# Substitutions in a nanobody against a Pseudomonas DUF1652 protein

The target is a DUF1652 domain-containing protein from Pseudomonas.

Target sequence: MISSLELRHIVETAFLPMRCVCAIAPNGSMTVQIFDQDTNREELTVTGIDVSGLVSARSIAALVMELKEDMRIRRLAPGRQERAFKG

Starting nanobody, numbered sequentially along the chain: QLQLVESGGGLVQAGGSLRLSCTASGSMGYAGWFRQGPGKEREFVAVISPLFGLTYYVDSVKGRFTISRDNAKNTLYLQMNSLKSEDTAVYYCAAKDASDPEWAYWGKGTRVTVSS

Backbone model:
Amino acid sequence: MISSLELRHIVETAFLPMRCVCAIAPNGSMTVQIFDQDTNREELTVTGIDVSGLVSARSIAALVMELKEDMRIRRLAPGRQERAFKG
Amino acid sequence: QLQLVESGGGLVQAGGSLRLSCTASGSMGYAGWFRQGPGKEREFVAVISPLFGLTYYVDSVKGRFTISRDNAKNTLYLQMNSLKSEDTAVYYCAAKDASDPEWAYWGKGTRVTVSS
């Protein structure tokens, strides 16, 4: 059985040395925030993750893999050009 | 060879809404929408992950566009609300395997024109 504490530890450890904050709300909704080690800039925030399916090491590893790819996509998205300034 | 076919583009007034669909010939891994406006380079719009449905949006569309998928139908959607003239572009459906660094599969695109 994977406890909420175990789930949080696995996810947070998977992103070292980056700081990862994993919070689980009473309704079973998880938020994962990942920050750059050096600048502490927020690299990724994902909310609304349903933890009911995160019942094994394999399912948690699959989530970690998707979060890592999501960060890579953000960093490598086509159009790495600067955003237009607002006003 | 995965084939992607977009539909749902058209002419709409600013403030209006459109829903784009992309039907795939098979299972998509990561699925996303890109767009290319007149005289501009192709830019990322949104992506959705295969297992957990994790989404990411370019800042200019956050809160206005919603990506979703129906894996049973191999279909990807983009709900576009509060459209602006700057959203005028050809919208492309794209897919890639989780381990691939590049988006290998692309549709022909569907044109969206937002008039003021």

All structures and binding outcomes here come from computation, not measurement.

## Y30S and S49T

What happens when the starting binder takes both Y30S and S49T?

Prediction: The modelled interface deteriorates. Originally, binder Y30 hydrogen-bonds to the backbone of target E66 and rests against E69 and I73, while binder S49 hydrogen-bonds to E66. The variant cannot be placed reliably, and neither substitution can be blamed alone. The starting design remains the current lead.

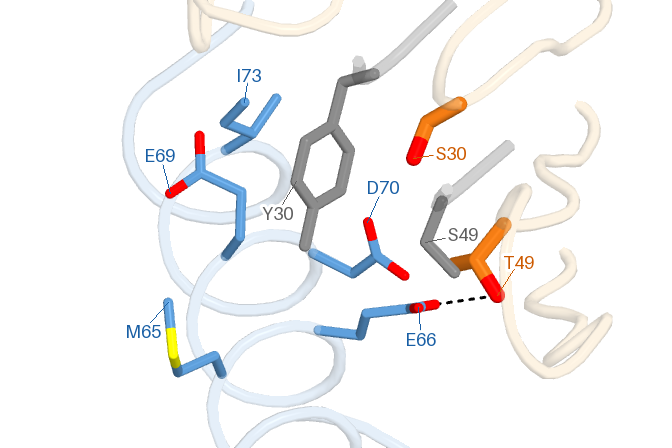
Y30S and S49T near target E66, E69 and I73, with old side chains gray, new ones orange and target residues blue. Here and below, any dashes link polar atoms that lie close in one sampled model; the discussion ignores those that don't recur across predictions.

## S49T and L51G

How does S49T fare alongside L51G?

Prediction: Binding is expected to be far weaker, and both are dropped. Binder S49 and the backbone of L51 hydrogen-bond to target E66 in the current lead. Threonine's branch might crowd this site, or glycine might loosen the loop, but no dependable model of the variant settles the matter.

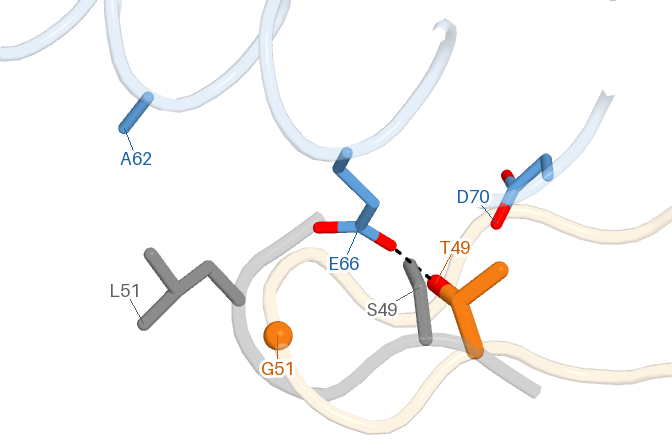
S49T and L51G beside target A62, E66 and D70.

## P101W

What does tryptophan do in place of binder P101?

Prediction: Computed binding weakens, so proline stays. Its backbone hydrogen-bonds to target R72, whereas the variant's contacts are uncertain. The bulky indole may be hard to accommodate here.

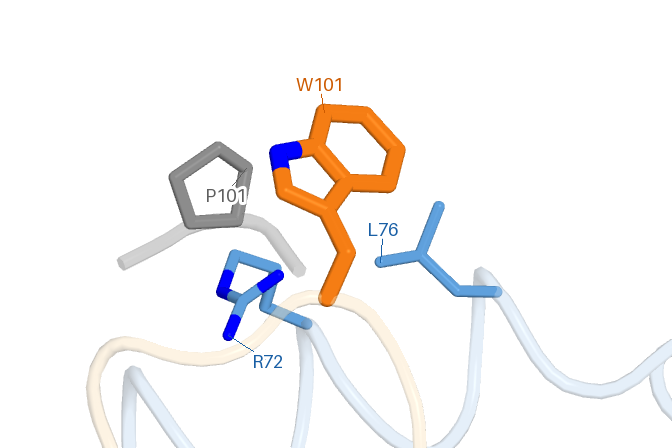
P101W with target R72 and L76.

## P50E and F52K

What follows when P50E and F52K put two charges into one binder loop?

Prediction: The modelled interface deteriorates, and the pair is set aside. Binder P50 lies against target E66, and binder F52 against target L54, A62, L63 and E66. Glutamate could repel E66, and lysine may suit that largely nonpolar patch poorly, though the variant's position is unresolved.

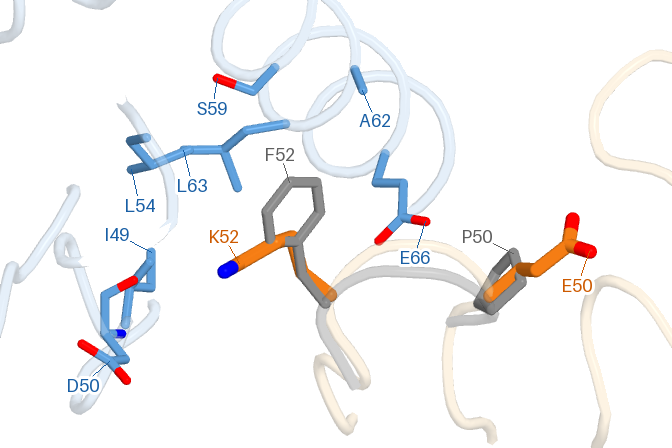
P50E and F52K overlaid on the earlier design's pose, near target L54, A62, L63 and E66.

## L51G and K96R

How does the binder respond to L51G combined with K96R?

Prediction: Modelled binding is weaker, and neither is kept. Binder L51 contacts target E66, while binder K96 forms a salt bridge with target E69 but sits near the positive R72. Arginine would preserve that charge conflict, and glycine may loosen its own loop. Without a trustworthy pose, both explanations are tentative.

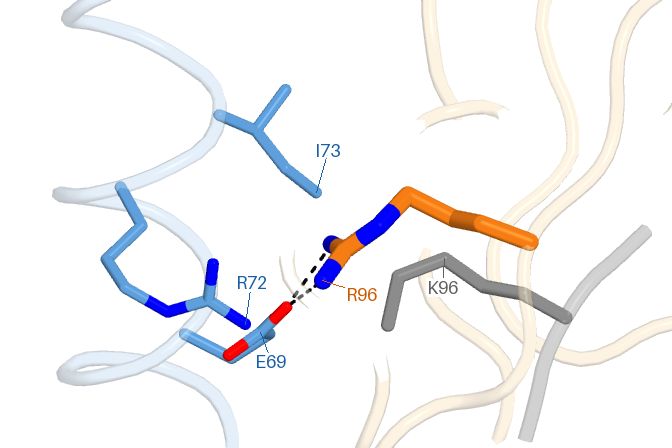
K96R among target E69, R72 and I73.

## K96Y

What if binder K96 becomes tyrosine?

Prediction: The modelled interface improves, and K96Y enters the current lead. Tyrosine replaces the salt bridge to target E69 with a hydrogen bond and packing. The binder shifts, and its F44 loses contact with target A77. A plausible benefit is that tyrosine engages E69 without putting a positive charge beside target R72.

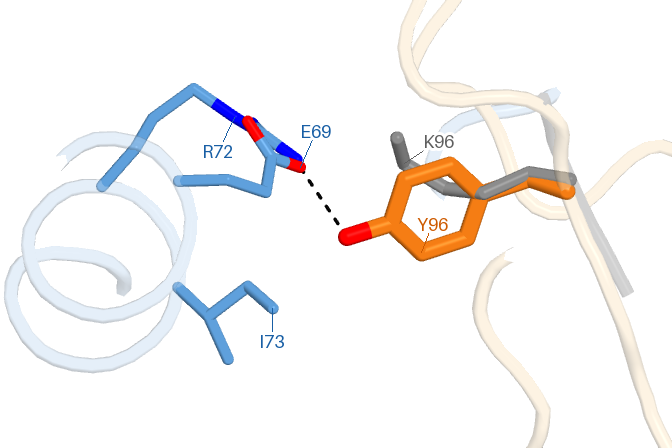
K96Y with target E69, R72 and I73.

## P101G

With Y96 in place, what is the effect of P101G?

Prediction: Computed binding is essentially unchanged, and proline is retained. In the current lead, the backbone of binder P101 hydrogen-bonds to target R83; glycine only grazes target R72. As the pose shifts, binder Y96 loses target E69, but binder Y30 bonds to the backbone of target D70 and binder L54 reaches target V46. These changes may offset each other.

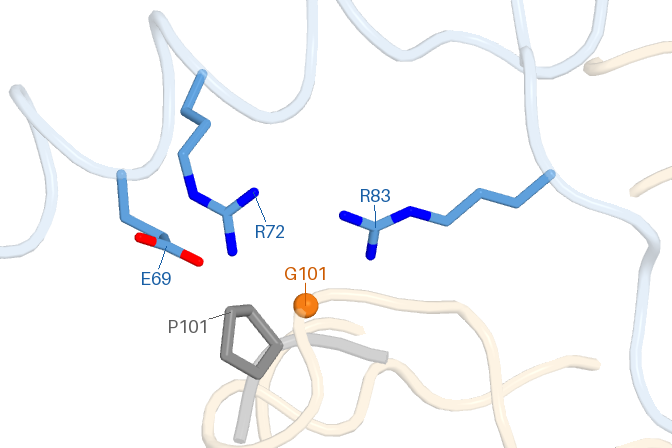
P101G near target E69, R72 and R83.

## Y30S

What does Y30S alone do to the current lead?

Prediction: The modelled interface holds about level, so the substitution is not adopted. Binder Y30 leans on target E66 and E69, whereas serine hydrogen-bonds to E69. The binder shifts and gains packing with target V46, I73 and A77, but its Y96 loses the hydrogen bond to E69, suggesting an even trade.

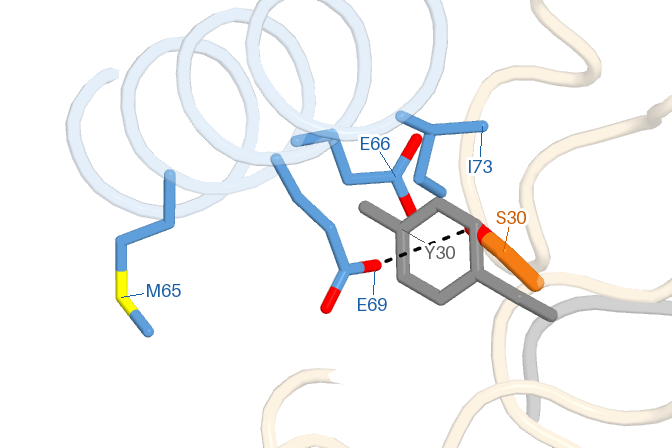
Y30S beside target E66, E69 and I73.

## Y30S and L51R

What happens when L51R accompanies Y30S?

Prediction: Binding is predicted to be stronger, and both join K96Y in the current lead. Where binder Y30 lay against target E66 and E69, S30 nestles against E69 and D70 and hydrogen-bonds to both. Binder R51 keeps leucine's backbone bond to E66 but not its packing. In the shifted pose, binder F34, F44 and V47 gain contact with target I73, R74 and D70, respectively, while binder Y96 loses its bond to E69. Since Y30S alone is neutral on the same lead, L51R appears to matter, by itself or together with serine.

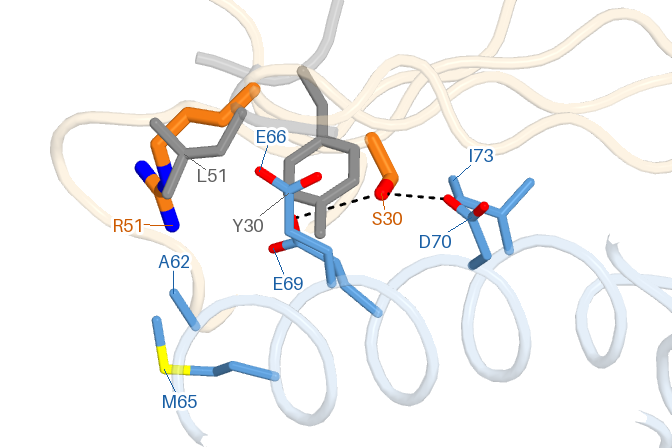
Y30S and L51R with target E66, E69, D70 and I73.

## P50R

How does arginine fare at binder position 50?

Prediction: The modelled interface deteriorates sharply, and proline stays. P50 rests against target E66; arginine forms salt bridges with target E66 and E69, but the binder adopts a different pose. The new charge pairs apparently cannot make up for losing the earlier arrangement.

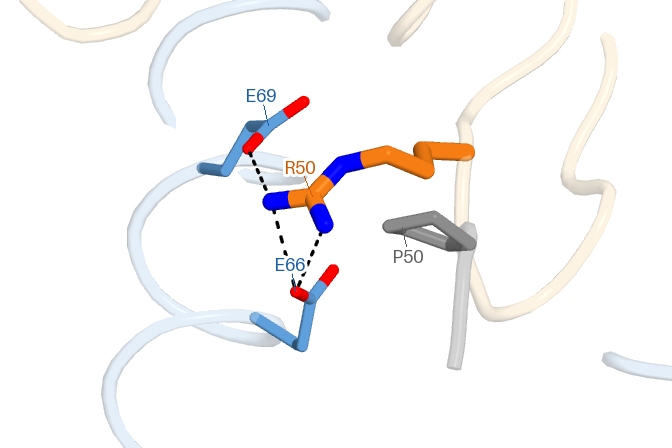
P50R near target E66 and E69.

## W103F

Does exchanging binder W103 for phenylalanine make a difference?

Prediction: Expected binding is about the same, and the current lead stands. Tryptophan only brushes target A84 and F85, and phenylalanine makes no consistent contact, so there seems to be little to lose.

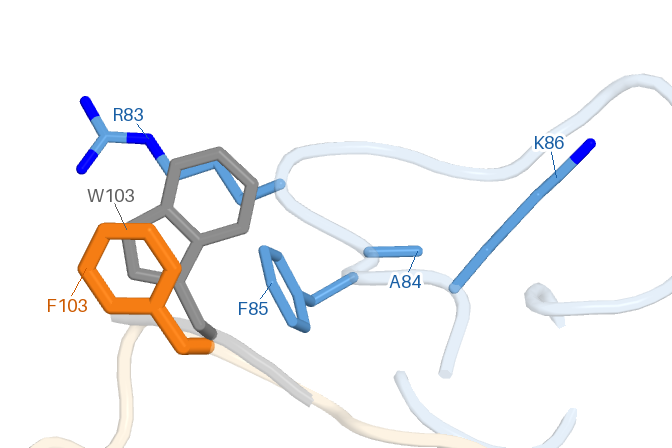
W103F beside target R83, A84, F85 and K86.

## G29K and L54F

What comes of pairing G29K with L54F in the binder?

Prediction: Computed binding is much weaker, and both are discarded. Binder G29 lightly touches target E69, while binder L54 fits against target V46, I49, L63, E66 and L67. Phenylalanine may overfill that mostly hydrophobic site, but the variant has no reliable placement, and lysine could also be responsible.

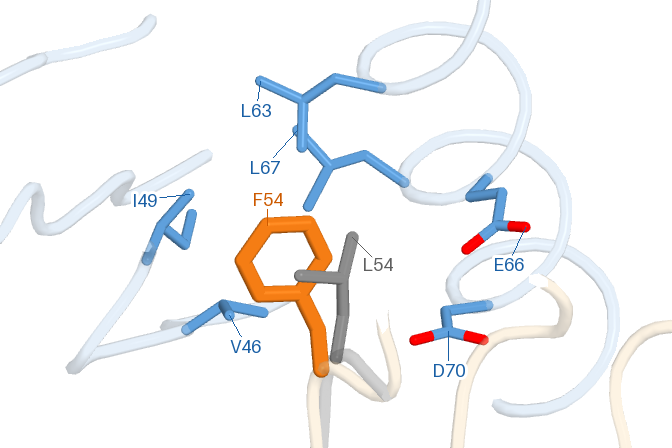
L54F overlaid on the earlier design's pose, among target V46, I49, L63 and L67.

## S30E

What if binder S30 becomes glutamate?

Prediction: The modelled interface deteriorates severely, so serine remains. Its hydrogen-bond partners, target E69 and D70, are both acidic. The variant's contacts are unknown, but a longer, negative side chain would probably be repelled.

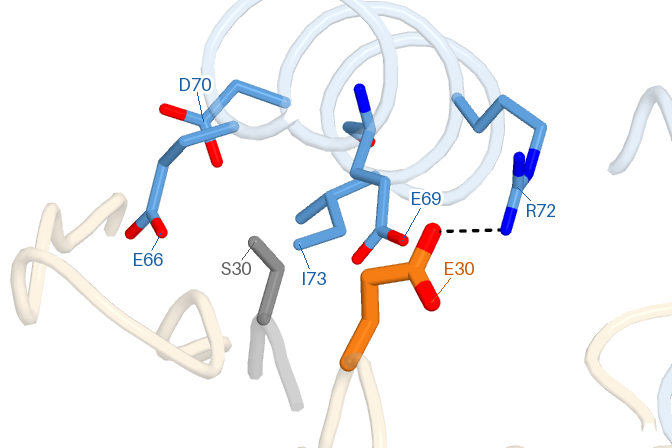
S30E near target E66, E69 and D70.

## F52R

How does the binder respond to F52R?

Prediction: Binding is expected to be far weaker, and phenylalanine is kept. Arginine still lies along target L63 and E66 and adds a hydrogen bond to the backbone of target S59. However, contact with target A62 disappears, binder positions 51 and 52 lose their backbone bonds to E66, and binder L54 leaves L63 and E66. The aromatic ring may seat the whole loop.

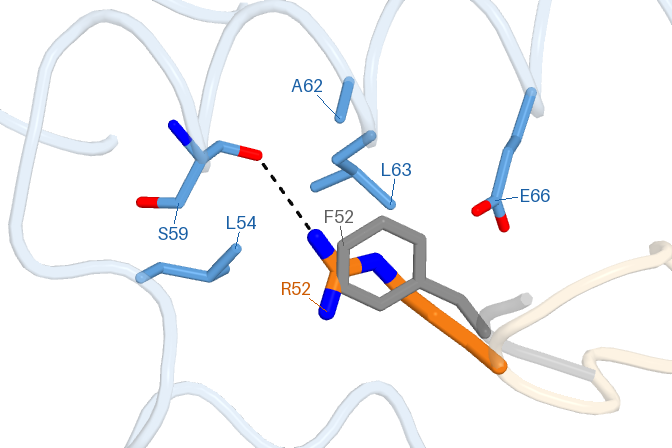
F52R with target S59, A62, L63 and E66.

## V47W

What is the effect of tryptophan at binder position 47?

Prediction: A large deterioration of the modelled interface leaves valine in place. V47 sits against target D70 and I73. Tryptophan probably needs more room than this helix surface allows, although the variant yields no credible pose to confirm that.

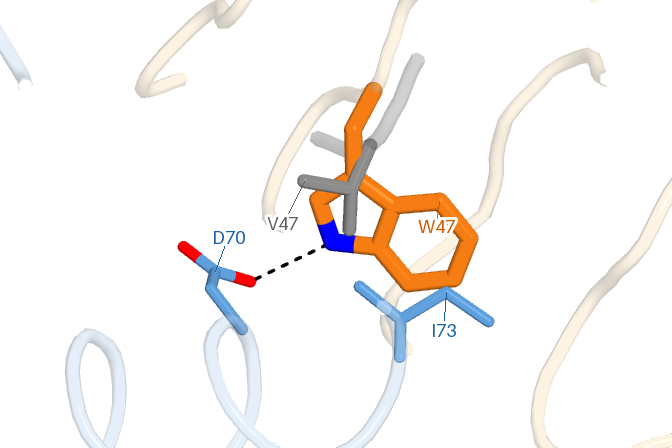
V47W beside target D70 and I73.

## G29D and A95G

What do G29D and A95G do together?

Prediction: Modelled binding is much weaker, and neither is carried forward. Binder G29 and A95 make only glancing contact with target E69 and I73, respectively. The variant sits differently, with aspartate near the like-charged E69 and G95 lacking any stable contact. Repulsion is plausible, but its effect cannot be separated from that of A95G.

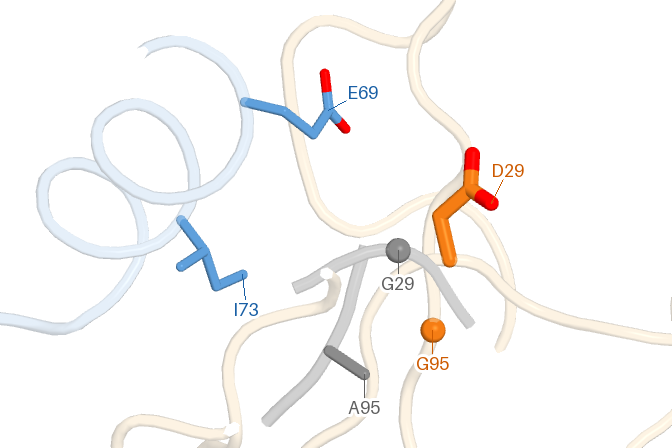
G29D and A95G with target E69 and I73.

## S49F

How does phenylalanine fare in place of binder S49?

Prediction: The modelled interface deteriorates greatly, so serine stays. It tucks against target E66 and hydrogen-bonds to it. Phenylalanine removes the hydroxyl and adds bulk, either of which might explain why the variant cannot be positioned with confidence.

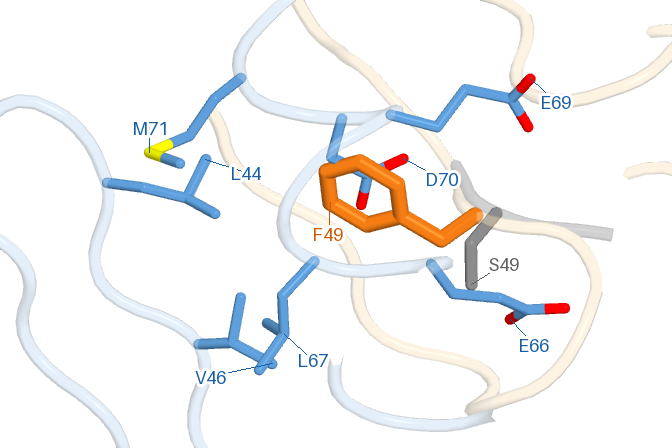
S49F overlaid on the earlier design's pose, near target E66, L67 and D70.

## W103N

What happens when binder W103 becomes asparagine?

Prediction: Computed binding is stronger, and W103N joins the current lead. Tryptophan skims target A84 and F85, asparagine only F85. Elsewhere, binder S30 trades a hydrogen bond to target E69 for one to the backbone of target D70. These small changes do not clearly explain the gain.

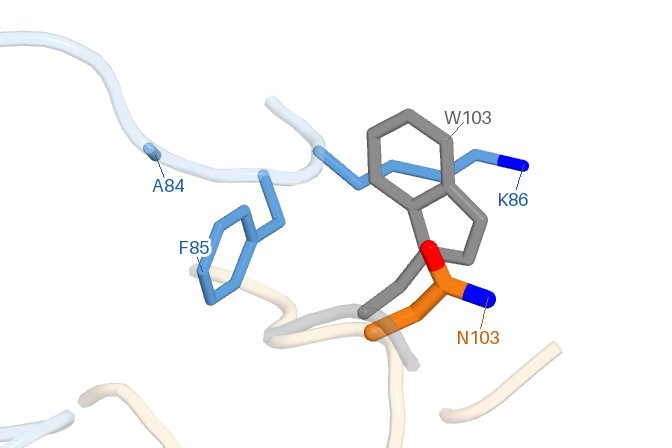
W103N beside target A84, F85 and K86.

## S30N and P50S

What follows from combining S30N with P50S?

Prediction: Binding is predicted to be far weaker, and the current lead is unchanged. Binder N30 loses serine's hydrogen bonds to target E69 and D70, scarcely reaching E69 and F85. Binder S50 hydrogen-bonds to target E66 in place of proline's packing. The pose shifts, moving binder F34 from target I73, L76 and A77 to Q81, E82 and F85. Either substitution could be unseating the binder.

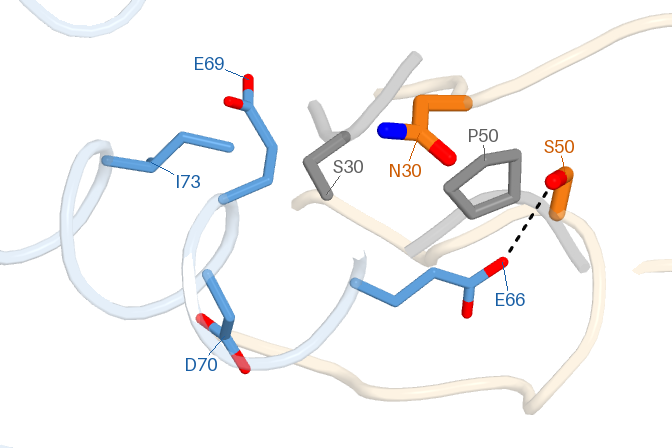
S30N and P50S near target E66, E69, D70 and I73.

## The resulting design

The best design overall carries Y30S, L51R, K96Y and W103N. Its predicted binding is far stronger than the starting nanobody's, and its interface is modelled with confidence.

Final sequence: QLQLVESGGGLVQAGGSLRLSCTASGSMGSAGWFRQGPGKEREFVAVISPRFGLTYYVDSVKGRFTISRDNAKNTLYLQMNSLKSEDTAVYYCAAYDASDPENAYWGKGTRVTVSS

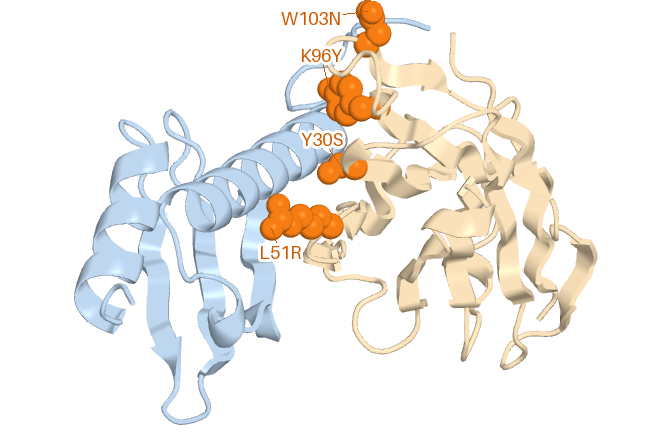
The whole final complex, with the target pale blue, the binder pale orange and the substituted side chains as orange spheres.

## What this target wants from a binder

The predictions favor a binder that meets the acidic helix residues E66, E69 and D70 with neutral side chains and backbone hydrogen bonds. Small serines suit binder positions 30 and 49, while the backbones of binder R51 and F52 hold target E66, with P50 alongside. At binder position 96, tyrosine is preferred to lysine; in the final model it lies against target E69, R72 and I73 and hydrogen-bonds to R72.

Around this polar center, the models favor closely fitting hydrophobic groups: binder F52 on target L54, A62 and L63, binder L54 on target V46, I49, L63 and L67, and binder V47 and F34 on target I73. At the peripheral binder position 103, asparagine fares better than either aromatic residue tried.

The predictions argue against large aromatics at binder positions 47, 49 and 101, negative charge at 30 and positive charge at 52. Every variant that replaces P50 or puts glycine at 51 also loses ground, though mostly in paired substitutions. Even against this acidic helix, added salt bridges do not ensure stronger predicted binding.